# A nanobody against a mannose PTS EIIAB component

The surface this nanobody covers on the bacterial PTS system mannose-specific EIIAB component 2 is largely helical. It combines a hydrophobic patch of valine, tyrosine, proline, leucine and methionine with several acidic residues. Every structure and outcome described here is computed, and none is measured.

Target sequence: MLRILIATHGSLAPALLASASMVYGELPAVATVSLTEEGGIEAFRTEFEQTLRRHGAGADGVLVLCDMECGTPYNVACRFAFDPEWPQPLAVVTGVNFPMLLMSAELLDAVDVHEAARQLLAQALESMVIAAPAVAHQQDDNF

Starting nanobody: QVQLQESGGGLVQAGGSLRLSCAASGNTKRLIIMGWYRQAPGKEREFVAAISIAGIIDYADSVKGRFTISRDNAKNTVYLQMNSLKPEDTAVYYCASILYKYWGQGTQVTVSS

Predicted structure:
């Protein structure tokens, strides 16, 4: 069983969750932590740790979805993910988007958070396209 | 992996009705957004309707008011009720798991005048 934590600059995390809830319904396995101008880095770090402990309690691992590599949400998440004394396995994935969050719901029954992260990244990358006119597949299958 | 099997296609007179079904099997956790597309010979594939697992629905303008999409999540089945059919609705209809890009093999719908 996995849990999901979305960690972003500003309101991106709660906005992604609100939008996903319209399409999916309730997502109790997903929590959010936002870096705000008001709270800054220290408030974010404190909230991240508290949320991780509460939300990840009893989970086989926590999948952390960050907005960008090398930002404060990412750097804080990596401190826990790479801490050998932290008791829960964590995997950190960057570039969180709407398809990625929806696809993460499939992975909640997994037990290996690192394998789940690899699968999620591969699927999410394929979900992003440049729009093109539809091609008639029937022309290729007229046999 | 998701397998999608369409059924319910056939020949119908203009003004008639058909109900298409799409049964899904395999990884049924990948049925978050389901939909129908259609393709007439020599034309581009076009969107018809979509429904999310939570029941949010979208229709193409050309079918709005005539077609109704629905789903039974317990049976992993999606339906397309097609009423007031026109010759312009003649096409192969494809079921899709849109987010993951799985497609069925299609079912022919032919509307005669």

Residues are numbered sequentially along each chain, without an antibody numbering scheme. Each round makes two replacements in the nanobody and compares the result with the running best, initially the starting design.

## 1. A54W and Y100N

For predicted binding to the target, A54W with Y100N is strongly detrimental. In CDR2, A54 lies against target Y24 and makes a backbone hydrogen bond with target V23. In CDR3, Y100 rests on target M103 and Q123 and hydrogen-bonds to E106. The variant has no reliable placement. Tryptophan may crowd a close backbone approach, while asparagine gives up the ring's reach and surface.

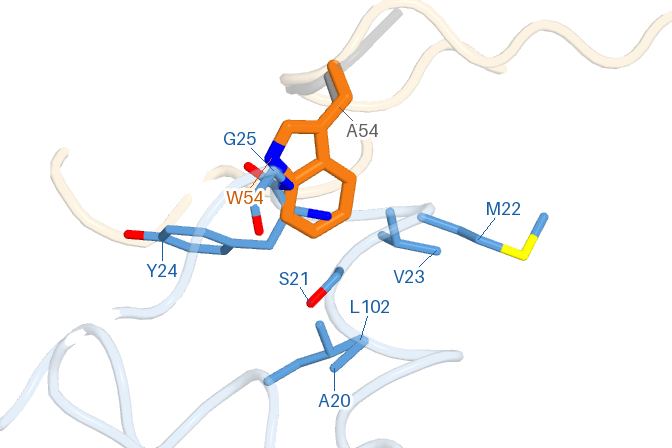
A54W is laid onto the earlier pose near target V23, Y24 and G25, with the old side chain gray, the new one orange and target residues blue. Only one of the repeated predictions is pictured each time, with dashes for its possible hydrogen bonds; the discussion ignores those that don't recur across predictions.

## 2. K29R and Y100N

Here K29R and Y100N are evaluated, and the result is predicted to bind far more loosely than the running best. In CDR1, K29 runs along target E106 and forms a salt bridge with D109. Arginine keeps the charge but changes its shape. No dependable complex emerges, and the recurrence of Y100N casts suspicion on that replacement without clearing K29R.

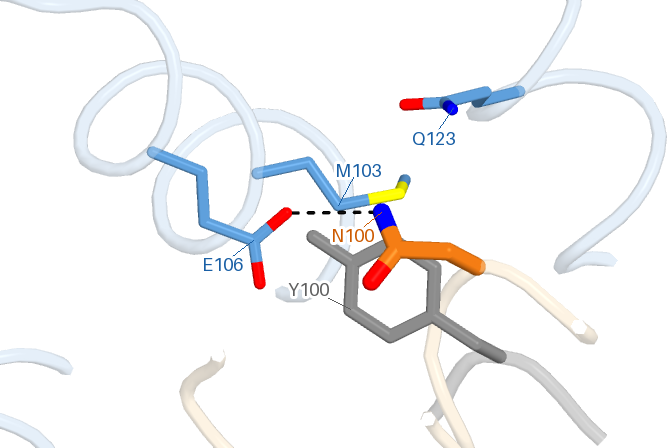
Y100N is shown with target M103, E106 and Q123.

## 3. I53Y and A54L

Owing to I53Y and A54L, the modelled complex weakens. Y53 meets target Y24, as the isoleucine does. L54 touches target Y24 and G25, but the alanine's backbone hydrogen bond with V23 is gone. The larger side chains may hold CDR2 too far out for that bond to form.

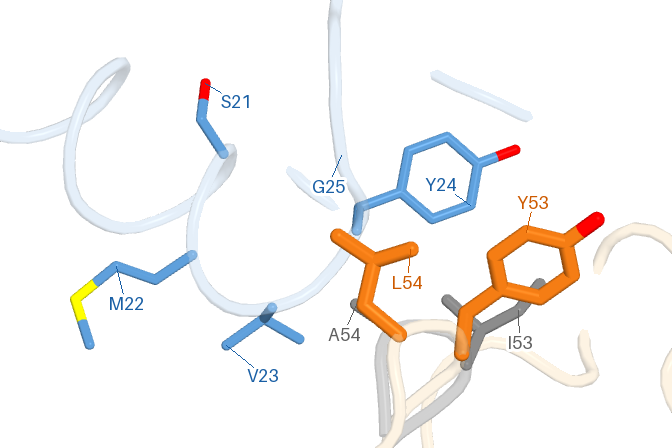
A54L and I53Y are shown with target V23, Y24 and G25.

## 4. K29R and I33D

For binding to the target, K29R with I33D is expected to be very harmful. The first alters the partner of target D109, and the second puts a carboxylate where CDR1's I33 contacts target V23. The variant's position cannot be predicted with confidence. Stripping water from a charge beside a valine is costly, which makes I33D a plausible cause, though it is not isolated.

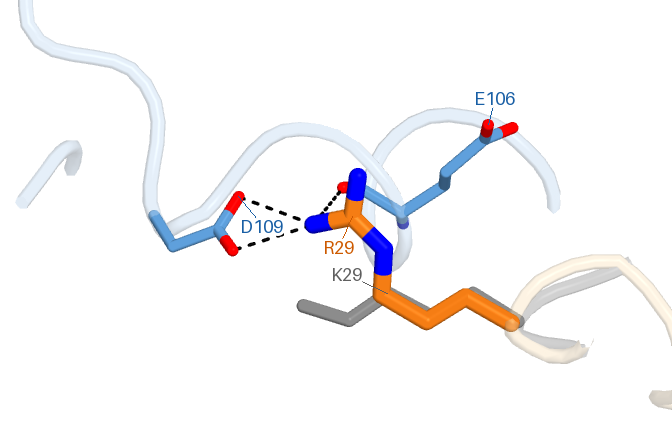
K29R is shown with target E106 and D109.

## 5. A54V and Y100R

The pair under evaluation is A54V and Y100R, and it gives a much looser predicted binder than the running best. No trustworthy pose shows what becomes of the contacts with target V23, Y24, M103 and E106. Valine branches right beside CDR2's hydrogen-bonded backbone. Arginine could in principle pair with E106, but may replace the ring poorly against M103.

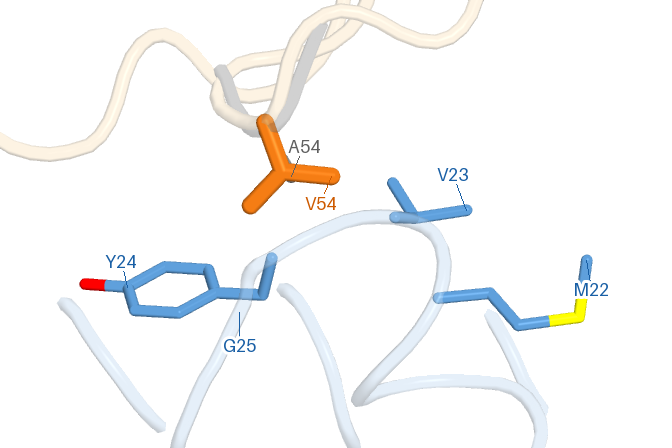
A54V is laid onto the earlier pose beside target V23, Y24 and G25.

## 6. I33S and S52N

With I33S and S52N, the computed complex weakens sharply. Both original residues touch target V23, and S52 in CDR2 also hydrogen-bonds to its backbone. The variant finds no convincing placement. Removing a hydrophobic side chain and adding a polar amide probably leaves the valine with less suitable surroundings.

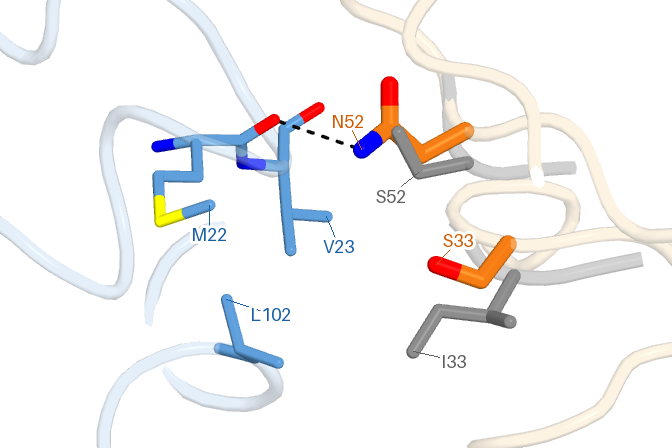
S52N and I33S are shown with target M22, V23 and L102.

## 7. I32M and I33Y

For predicted binding, I32M with I33Y is detrimental. In CDR1, M32 retains the isoleucine's contacts with target Y24 and L102, but Y33 only grazes V23. Nanobody K101 also loses its hydrogen bond to the backbone of target E126. A flat ring may fit the valine less well than isoleucine does, although methionine could share the blame.

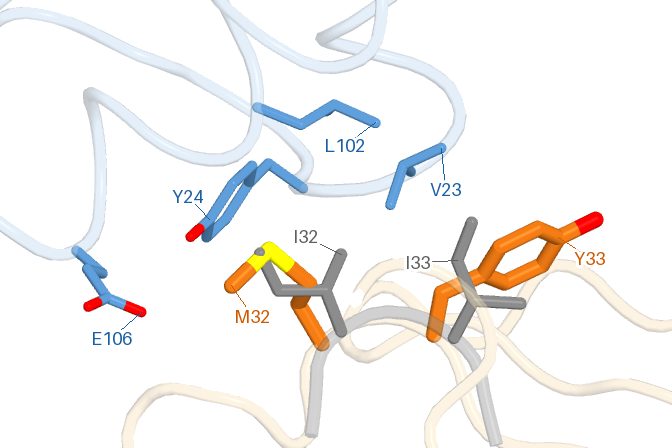
I32M and I33Y are shown with target V23, Y24 and L102.

## 8. N27H and K101L

This round evaluates N27H and K101L, and the resulting nanobody is modelled as a far looser binder than the running best. N27 in CDR1 hydrogen-bonds to target E106, and K101 in CDR3 to the backbone of E126. Leucine has no side-chain donor, and histidine presents its donor differently. With the pose uncertain, neither explanation can be checked.

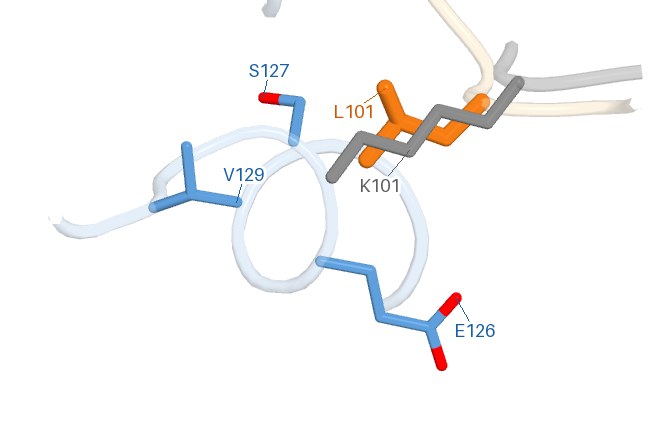
K101L is shown with target E126, S127 and V129.

## 9. I32L and Y100F

Owing to I32L and Y100F, the predicted complex weakens greatly. These conservative replacements leave no well-defined binding mode. Leucine moves the branch point of the residue touching target Y24 and L102, and phenylalanine removes the hydroxyl available to E106. Either position may need a precise fit.

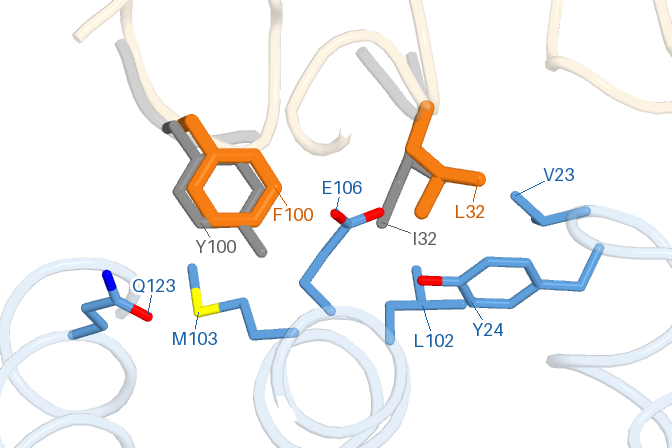
Y100F and I32L are shown with target Y24, L102, M103 and E106.

## 10. S52A and L99N

For modelled binding, S52A with L99N is strongly detrimental. Alanine removes the hydroxyl beside target V23. Asparagine puts an amide where CDR3's L99 nestles against target P99, L102 and M103. No reliable pose remains, plausibly because that nonpolar cluster offers an amide little in return for burial.

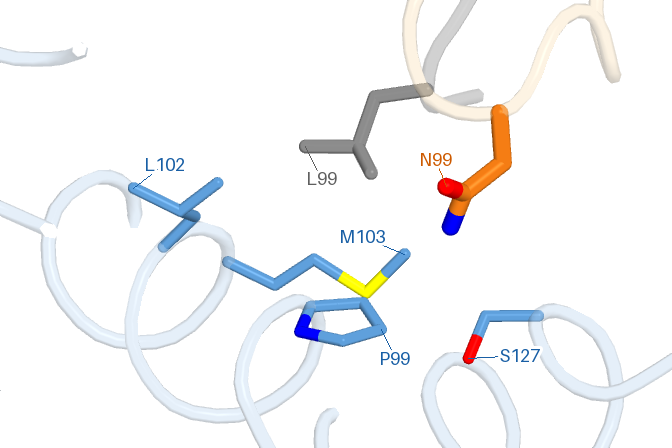
L99N is shown with target P99, L102 and M103.

## 11. S52V and I53R

Next, S52V and I53R are evaluated, and the result is a tighter predicted binder than the running best. V52 gives up the serine's hydrogen bond but stays against target V23. R53 keeps the contact with target Y24, adds a hydrogen bond to its backbone, and makes a backbone-to-backbone bond with V23. Nanobody A54 now also presses against V23.

CDR2 appears to sit more snugly, with valine matching a hydrophobic neighbour and arginine offering both a long aliphatic stem and hydrogen-bond donors. The serine's hydrogen bond is dispensable in this setting. Both replacements are carried forward, with the credit shared.

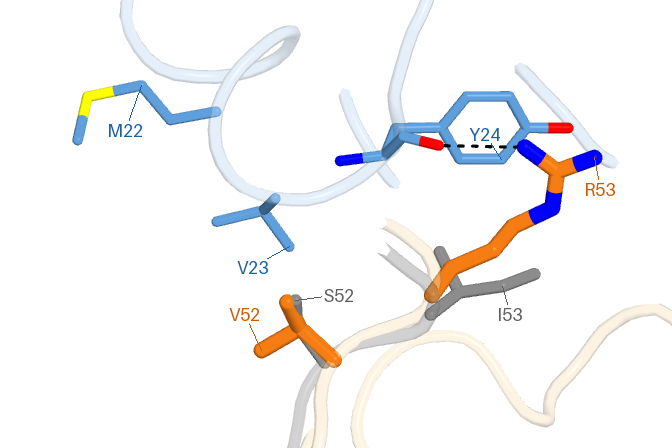
I53R and S52V are shown with target M22, V23 and Y24.

## 12. R30F and Y100E

With R30F and Y100E, the modelled complex becomes much weaker. In CDR1, R30 lies along target E106 and forms a salt bridge with it, while Y100 hydrogen-bonds to the same glutamate. The variant cannot be placed reliably. It removes a positive charge and adds a negative one near E106, so repulsion is a reasonable inference.

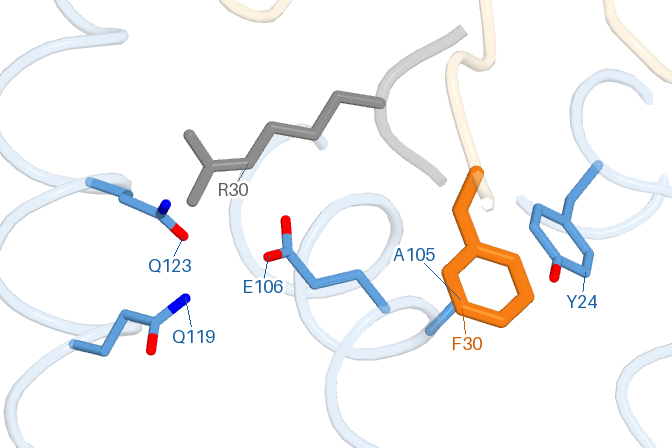
R30F is laid onto the earlier pose near target Y24, A105 and E106.

## 13. R30G and Y100H

For binding to the target, R30G with Y100H is predicted to be very damaging. G30 loses the salt bridge and scarcely reaches target E106, and nanobody N27 loses its hydrogen bond there, although I32 gains a contact with it. H100 still touches target M103 and hydrogen-bonds to E106. Keeping those two interactions is not enough in this variant.

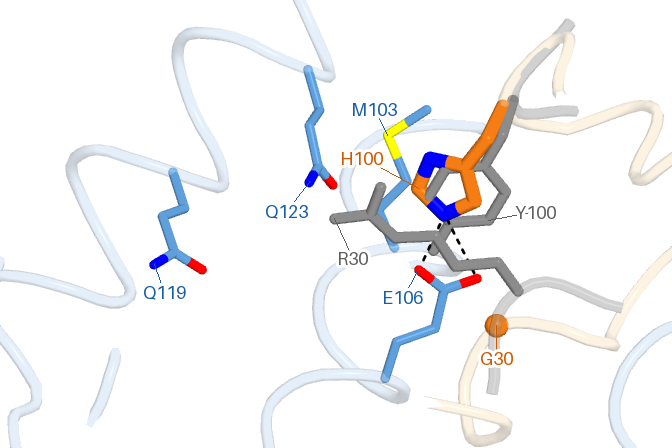
Y100H and R30G are shown with target M103, E106 and Q123.

## 14. K29N and R53F

The replacements evaluated are K29N and R53F, and the nanobody is expected to bind far more loosely than the running best. Asparagine cannot form the salt bridge with target D109, and phenylalanine has no side-chain donor for the backbone of Y24. Either loss could matter, but the predicted placement is too uncertain to separate them.

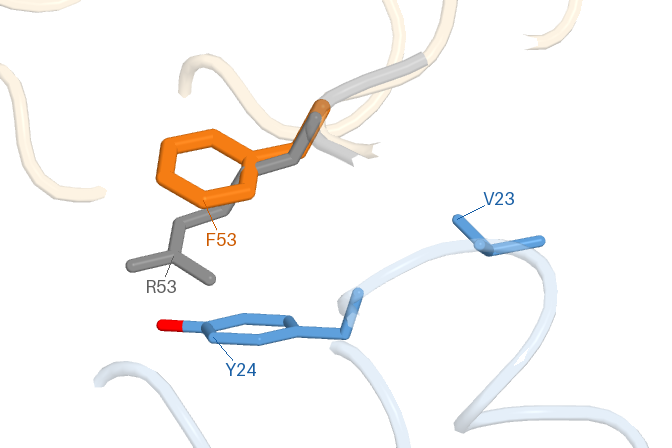
R53F is shown with target V23 and Y24.

## 15. R30G and K101R

Owing to R30G and K101R, the predicted complex strengthens. The pose shifts, and G30 meets target E106 through a backbone hydrogen bond in place of the salt bridge. Nanobody K29 gains a hydrogen bond to the backbone of E106, and I32 gains a contact with that residue, while N27 loses its bond. R101 lies against target V129 instead of bonding to the backbone of E126. Framework residue E44 moves from target A134 to P133.

Glycine may let CDR1 settle closer when Y100 is present. Since R30G also appears in round 13, histidine is the likelier culprit there, though K101R differs too. Both replacements are carried forward.

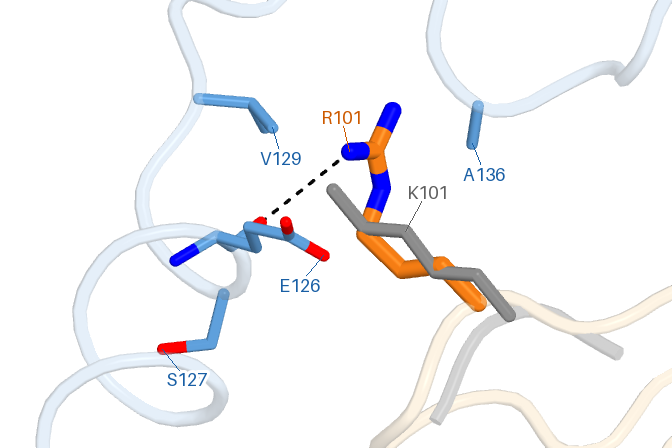
K101R is shown with target E126, S127 and V129.

## 16. L31F and I57T

For predicted binding, L31F with I57T is beneficial. In CDR1, F31 only brushes target E106, like the leucine, and position 57 in CDR2 has no persistent target contact with either side chain. Nanobody E44 loses its contact with target P133, and nanobody I56 with M22. The contacts do not explain the gain. Both replacements are kept.

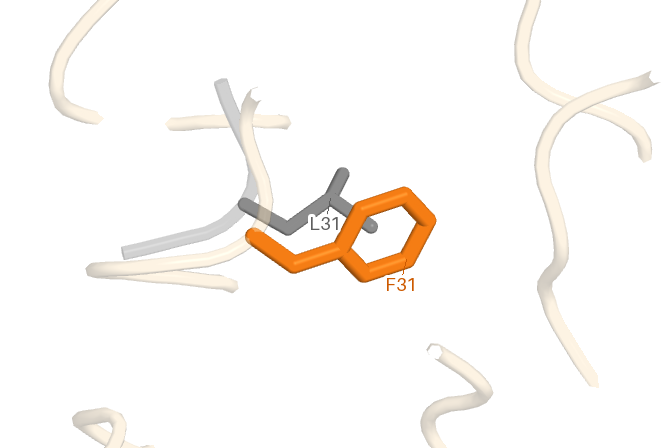
L31F is shown with no target residue close enough to be drawn.

## What this target wants

The best design carries R30G, L31F, S52V, I53R, I57T and K101R. It has a confidently modelled interface and is predicted to bind far better than the start.

Final nanobody: QVQLQESGGGLVQAGGSLRLSCAASGNTKGFIIMGWYRQAPGKEREFVAAIVRAGITDYADSVKGRFTISRDNAKNTVYLQMNSLKPEDTAVYYCASILYRYWGQGTQVTVSS

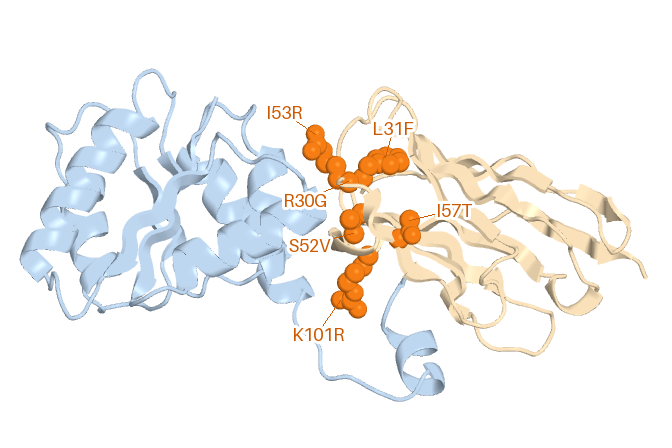
The final complex has the target in pale blue, the nanobody in pale orange and side chains that differ from the start as orange spheres.

The predictions favor aliphatic side chains over the hydrophobic patch: nanobody I33 and V52 against target V23, I32 against Y24 and L102, and L99 against P99, L102 and M103. They also favor CDR2 lying close to the target backbone, with R53 and a small A54 bonding to V23, and R53 to Y24.

Around target E106, the preferred arrangement is nanobody Y100, the backbone of G30, and K29, which also reaches D109. In the final model, R101 both touches target V129 and hydrogen-bonds to the backbone of E126. The framework adds contacts never varied directly: nanobody E44 with target A134, V135 and Q138, and nanobody W103 with target F143.

The predictions argue against replacing Y100 or K29, enlarging A54, or putting polar residues at nanobody positions 33 and 99. Every variant with such a change fares worse, though always alongside a second replacement, so these cautions rest on pairs. The warning for Y100 has the most support, spanning asparagine, arginine, phenylalanine, glutamate and histidine.